# Nanobody variants against bacterial ribosomal protein bL21

The target was bacterial large ribosomal subunit protein bL21: MFAVIRTGGKQYRVAKDDVIVVEKLAGKEGSAVTFKDVVMSGDGSAVKVGKDLAGLTVTGKLVKTEKGDKVVVFKKRRRNTYRRRRGHRQEESHVQITAIGGQK

The starting nanobody, numbered sequentially rather than by an antibody scheme: QVQLVESGGGVVQPGRSLRLSCAASGFTSDDYFMGWYRQAPGKQRELVAYIISSRREGRYADSVKGRFTISRDNSKNTMYLQMNSLKPEDTAVYYCARRDSDPYSGRYWGQGTQVTVSS

All structures and changes in binding described here were computed, not measured.

## Tyr104Val

Tyr104Val, in the nanobody's CDR3, left computed binding about level, and the starting design remained the incumbent. The tyrosine had rested against target Val4 and hydrogen-bonded to target Gln11, whereas valine only grazed target Arg13. Since both interactions went without apparent cost, the tyrosine was probably contributing little on balance.

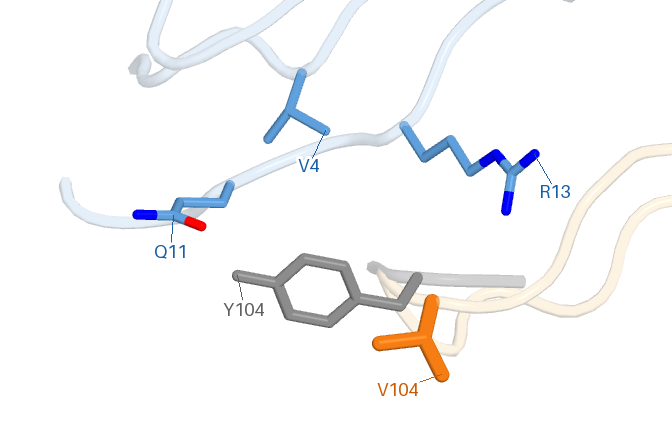
Tyr104Val beside target Val4, Gln11 and Arg13, with the old side chain gray, the new one orange and target residues blue. The close-ups each come from a single predicted structure, whose polar contacts are dashed; the text follows the consensus of the predictions, so the two can differ.

## Ser105Tyr

With Ser105Tyr, the modelled interface was about as good as before, so the mutation was not kept. Both serine and tyrosine at this CDR3 position merely brushed target Arg13. The large ring found no new partner, and the neighboring binder Tyr104 lost its contact with target Val4.

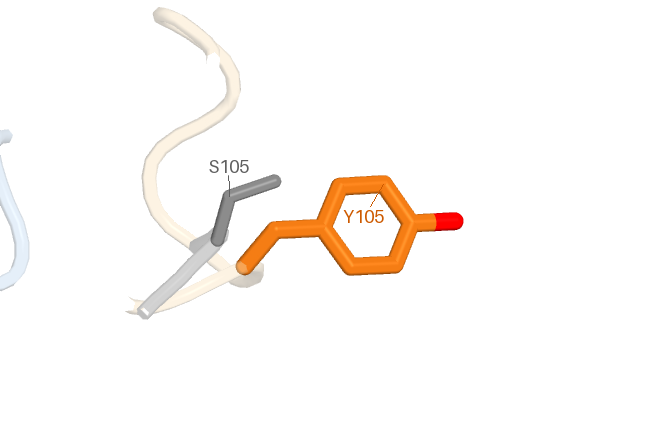
Ser105Tyr, with no target residue near enough to be drawn.

## Tyr50Pro

Tyr50Pro came out far behind the starting design in the prediction. In CDR2, Tyr50 had lain against target Val63 and His94 and formed a hydrogen bond with the histidine. The variant could not be placed reliably on the target. Proline removes the aromatic ring and hydroxyl and also suits a strand poorly, so lost contacts or a disturbed backbone could have been responsible.

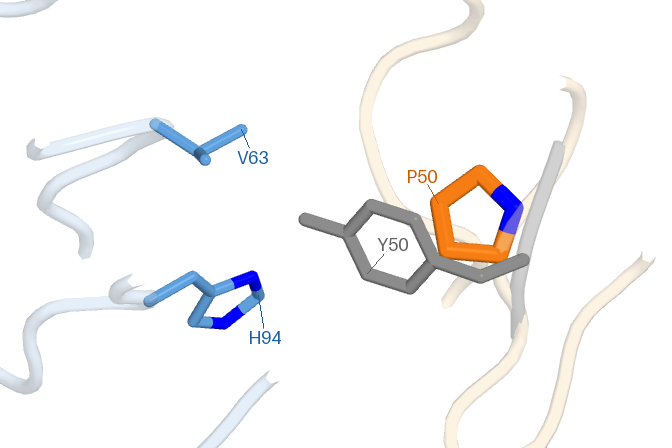
Tyr50Pro superimposed on the earlier design's pose, with target Val63 and His94.

## Tyr50Asn

Tyr50Asn made the nanobody far less likely to bind, by the model, and was discarded. Again no dependable binding mode emerged. Asparagine can form hydrogen bonds and lacks proline's backbone constraint, which suggested that the tyrosine's reach and broad surface against target Val63 and His94 mattered in their own right.

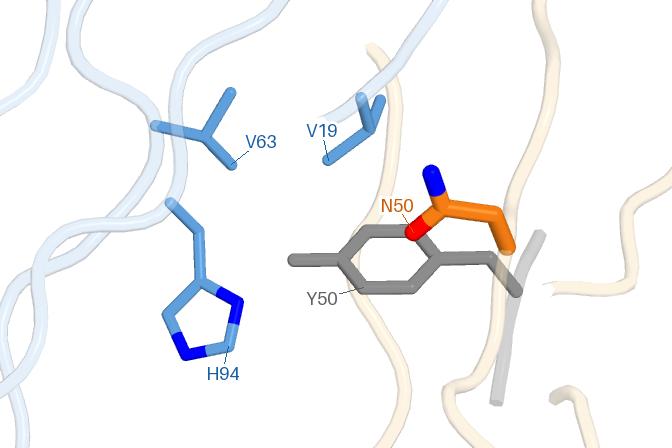
Tyr50Asn with target Val19, Val63 and His94.

## Arg107Glu

Computed binding went down sharply with Arg107Glu, and the starting design stayed in place. This CDR3 arginine had lain along target Asp18, forming a salt bridge with it and a hydrogen bond to the backbone of target Lys16. The variant's position on the target was uncertain, but exchanging a complementary charge for a repelling one beside Asp18 was a plausible cause.

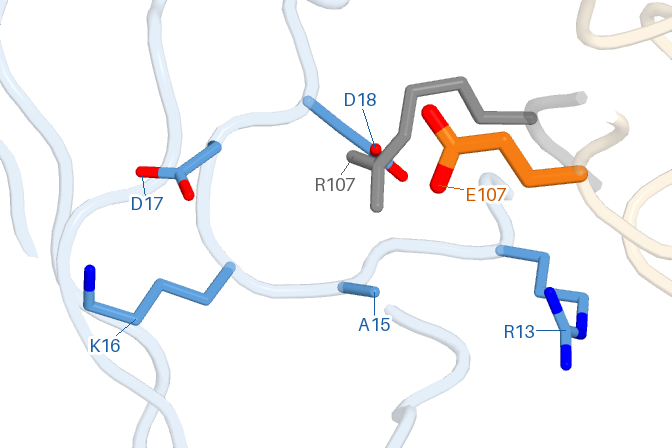
Arg107Glu with target Arg13, Lys16, Asp17 and Asp18.

## Tyr104Trp

Tyr104Trp roughly tied with the starting design in the prediction and was not adopted. Tryptophan kept the contact with target Val4 and leaned on target Arg13, but gave up the hydrogen bond to Gln11. Elsewhere, binder Trp109 met target Asp17. The larger ring thus rearranged the contacts without a net benefit.

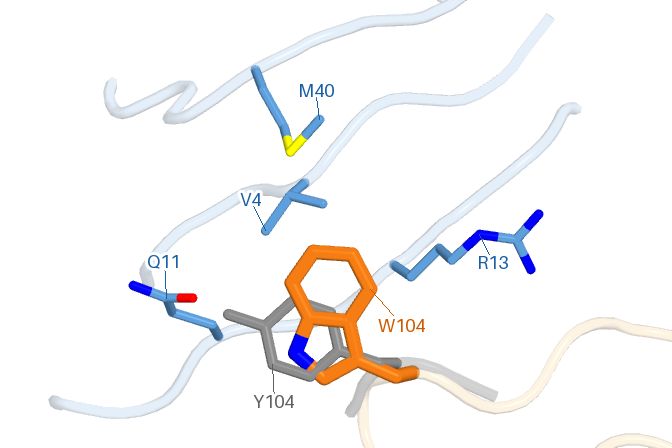
Tyr104Trp with target Val4, Gln11, Arg13 and Met40.

## Tyr104Leu

The modelled interface improved with Tyr104Leu, and this variant became the incumbent. Leucine settled against target Gln11, replacing the tyrosine's hydrogen bond there and its contact with Val4, while binder Pro103 gained a contact with target Tyr12. Since neither valine nor tryptophan had helped, hydrophobicity alone seemed insufficient. Leucine's intermediate size may have let CDR3 sit more snugly along this target strand.

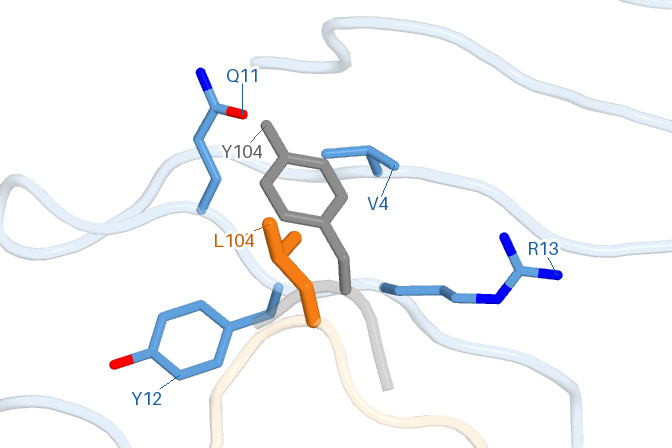
Tyr104Leu with target Val4, Gln11, Tyr12 and Arg13.

## Phe33Met

Added to the Leu104 incumbent, Phe33Met made no appreciable difference to computed binding and was left out. Either side chain at this CDR1 position covered target Val19, suggesting that an aromatic ring was unnecessary. Binder Ser54 and Arg55 picked up polar interactions with target Asp69, and Leu104 reached target Tyr12, but these additions brought no overall gain.

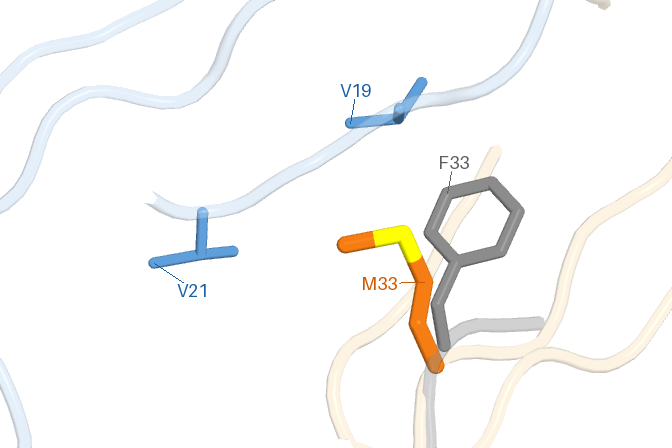
Phe33Met with target Val19 and Val21.

## Arg59Leu

Arg59Leu fell behind the incumbent in the prediction. The CDR2 arginine had sat against the similarly charged target Lys64 while forming a salt bridge with target Glu66. Leucine removed both charge interactions and touched target Lys64 and His94. Binder Tyr50 and Arg107 gained contacts, but Arg55 lost its hydrogen bond to the backbone of target Lys67. The salt bridge was apparently worth more than relief from the nearby repulsion.

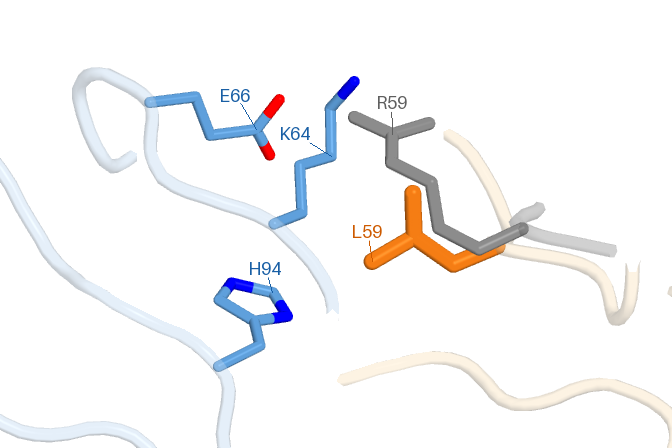
Arg59Leu with target Lys64, Glu66 and His94.

## Asp31Gln + Arg99Tyr

The pair Asp31Gln + Arg99Tyr sent computed binding steeply down, and neither mutation was retained. No trustworthy complex was obtained. Asp31 in CDR1 had made no consistent target contact, whereas Arg99 in CDR3 had formed a salt bridge with target Asp18 and a hydrogen bond to the backbone of target Arg13. Losing the arginine was the likelier cause, although this variant could not separate the two.

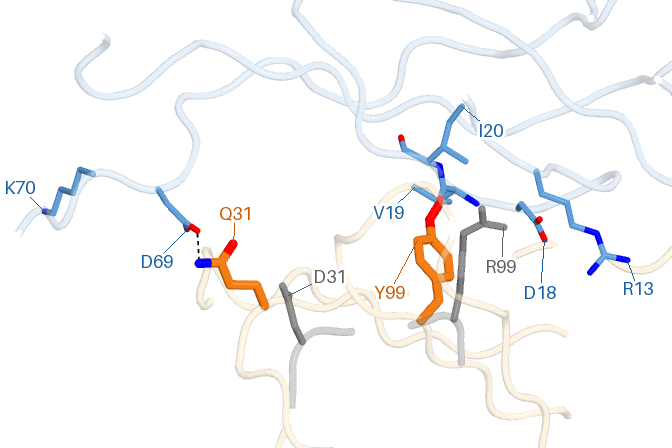
Asp31Gln + Arg99Tyr with target Arg13, Asp18, Ile20, Asp69 and Lys70.

## Gly106Glu

Gly106Glu made the nanobody more likely to bind, by the model, and joined Leu104 in the incumbent. The CDR3 glycine had lacked a stable partner, but glutamate lay against target Arg13 and formed a salt bridge with it. That pairing probably outweighed changes at binder Arg55, which lost its packing against target Glu66 and its hydrogen bond to the Lys67 backbone.

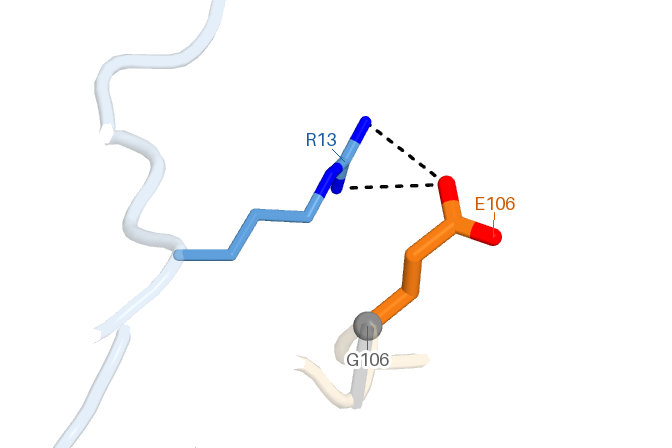
Gly106Glu with target Arg13.

## Arg55His

With Arg55His the modelled interface deteriorated, so CDR2 kept its arginine. Arg55 had formed salt bridges with target Glu66 and Glu92. Histidine touched and hydrogen-bonded to Glu66 alone, while binder Ile52 regained a contact with target Val21. Being shorter and mostly neutral, histidine was presumably a poorer match for this acidic patch.

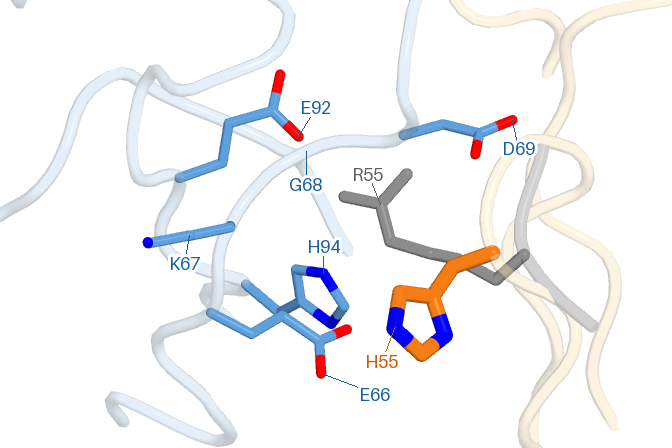
Arg55His with target Glu66, Lys67, Asp69 and Glu92.

## Pro103Gly

Pro103Gly lowered computed binding by a large margin and was set aside. The main-chain hydrogen bond from this CDR3 position to target Arg13 survived, but the proline ring's contact with target Tyr12 disappeared. The binder's framework residues Leu47 and Trp109 also parted from target Gln96 and Asp17, although CDR2 gained contacts. Proline probably supplied both a packing surface and a stiffness that glycine could not.

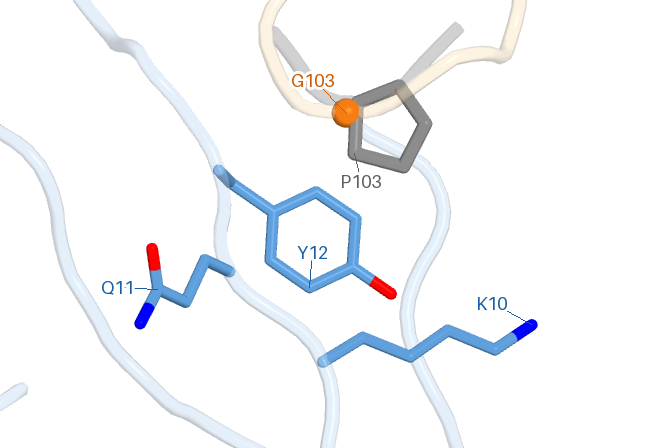
Pro103Gly with target Lys10, Gln11 and Tyr12.

## Arg99Leu

Arg99Leu finished far behind the incumbent in the prediction, with no convincing placement on the target. Leucine's side chain could reproduce neither the salt bridge to target Asp18 nor the hydrogen bond to the backbone of target Arg13. As a single mutation, it tied the loss to position 99 in a way the earlier pair could not.

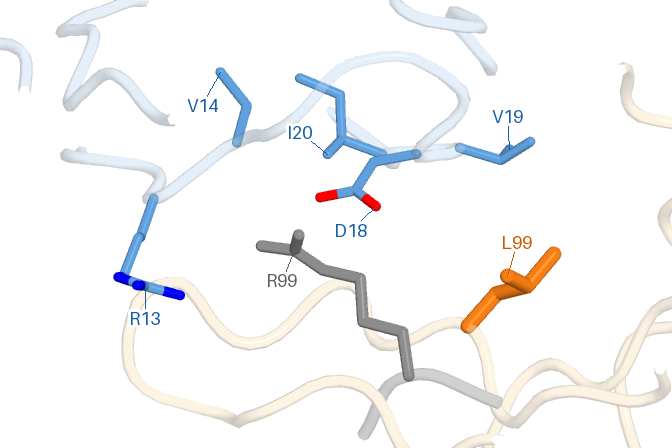
Arg99Leu with target Arg13, Val14, Asp18, Val19 and Ile20.

## Phe33Leu + Glu106Thr

Computed binding went up with Phe33Leu + Glu106Thr, and both were carried forward alongside Leu104. Leu33 preserved the contact with target Val19, while Thr106 gave up the salt bridge and only skimmed target Arg13. Binder Leu47 and Tyr50 now also closed on Val19, and Arg55 recovered its hydrogen bond to the backbone of target Lys67.

A smaller residue at 33 may have let its neighbors approach the target, but neither mutation was tested alone, so neither could take the credit. The glutamate's salt bridge was evidently dispensable in this combination.

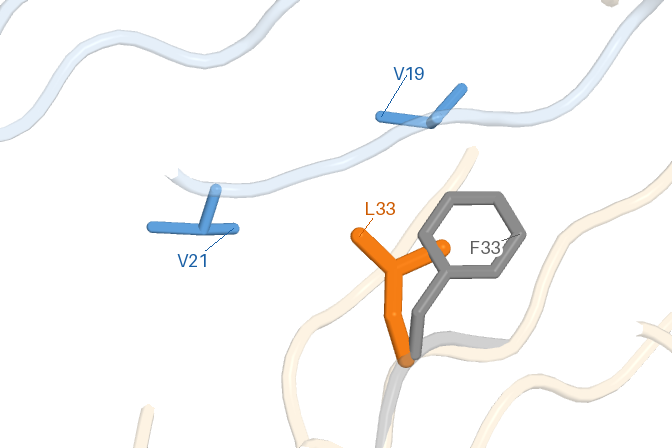
Phe33Leu with target Val19 and Val21.

## Arg99Leu on the Leu33, Leu104, Thr106 background

Repeated on the new incumbent, Arg99Leu again left the nanobody far less likely to bind, by the model, and was rejected. Here the arginine had touched target Ile20 as well as engaging Asp18 and the Arg13 backbone. The variant had no well-defined binding mode, which suggested that a purely hydrophobic side chain could not stand in for those polar interactions.

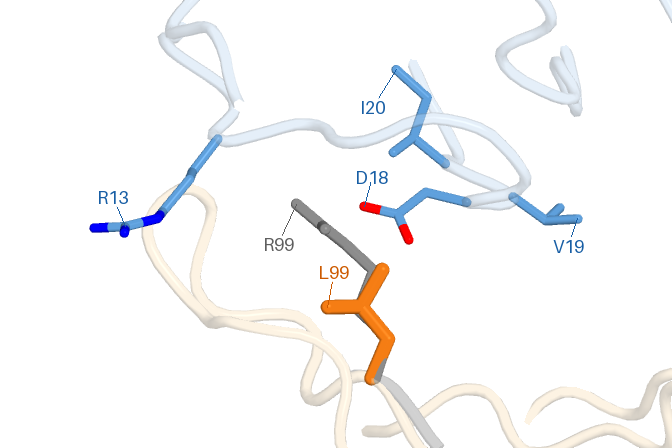
Arg99Leu with target Arg13, Asp18, Val19 and Ile20.

## Ser105Val

The modelled interface deteriorated with Ser105Val, and serine stayed. Both residues made only glancing contact with target Arg13, so the contacts did not explain the result. Bulk alone seemed an unlikely reason, since tyrosine had been tolerated here in the starting design.

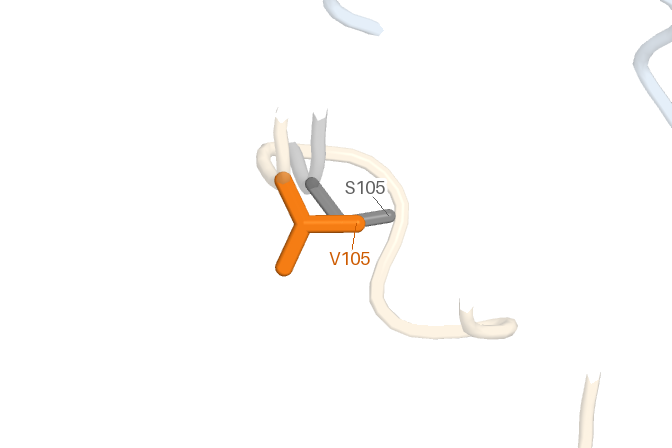
Ser105Val, with no target residue close enough to show.

## Ser54Arg + Leu104Tyr

Ser54Arg + Leu104Tyr came out far behind in the prediction, leaving the incumbent unchanged. In CDR2, serine's hydrogen bond to target Asp69 gave way to an arginine that lay against it and formed a salt bridge. In CDR3, tyrosine touched and hydrogen-bonded to target Gln11 but lacked leucine's contact with Tyr12. Undoing the favorable Tyr104Leu may have contributed, but the effect of Arg54 was not isolated, and these contacts did not account for so large a drop.

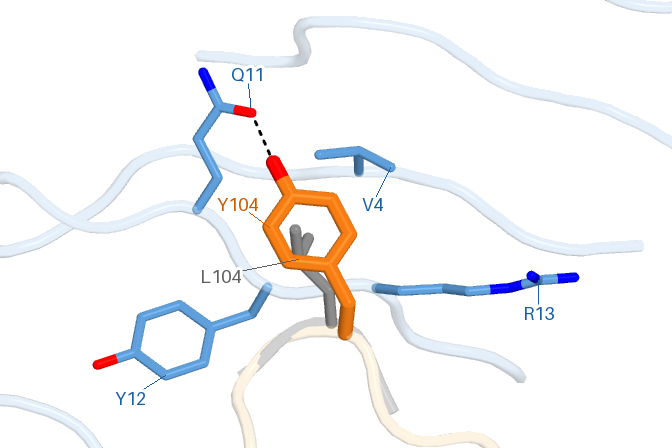
Leu104Tyr with target Val4, Gln11, Tyr12 and Arg13.

## Phe33Leu + Tyr104Leu + Gly106Thr

The best design overall carried these three mutations relative to the start. It came out far ahead of the starting nanobody in the prediction, and its interface was modelled with confidence.

Its sequence was: QVQLVESGGGVVQPGRSLRLSCAASGFTSDDYLMGWYRQAPGKQRELVAYIISSRREGRYADSVKGRFTISRDNSKNTMYLQMNSLKPEDTAVYYCARRDSDPLSTRYWGQGTQVTVSS

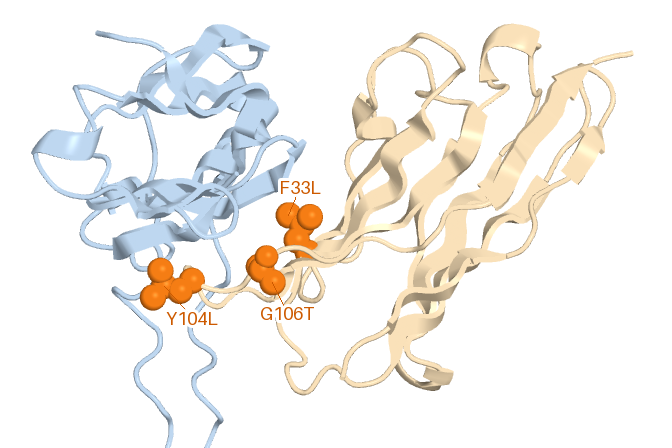
The whole final complex, with the target pale blue, the binder pale orange and the side chains that differ from the start as orange spheres.

## What bL21 wanted from a binder

The predictions favored arginines facing the target's acidic residues. Binder Arg99 and Arg107 both paired with target Asp18 and hydrogen-bonded to nearby backbone, and every replacement tried carried a large penalty. Binder Arg55 and Arg59 served a second patch around target Glu66, where substitutions cost less but were still unfavorable.

They also favored particular nonpolar shapes on the binder: tyrosine at 50 against target Val19, Val63 and His94, proline at 103 against target Tyr12, and leucine at 104 along target Gln11 and Tyr12. Position 33 accepted several hydrophobic side chains over target Val19, with leucine in the best combination. At 106, glutamate was preferred to glycine, yet threonine served in that same combination. Neither replacement for Ser105 offered an advantage.

The changes to avoid, by the model, were removing or reversing the positive charges near target Asp18, trading away the salt bridges to target Glu66, shrinking binder Tyr50, and putting glycine at 103 or valine at 105. Added contacts alone were a poor guide, since several variants gained them while computed binding stayed level or fell.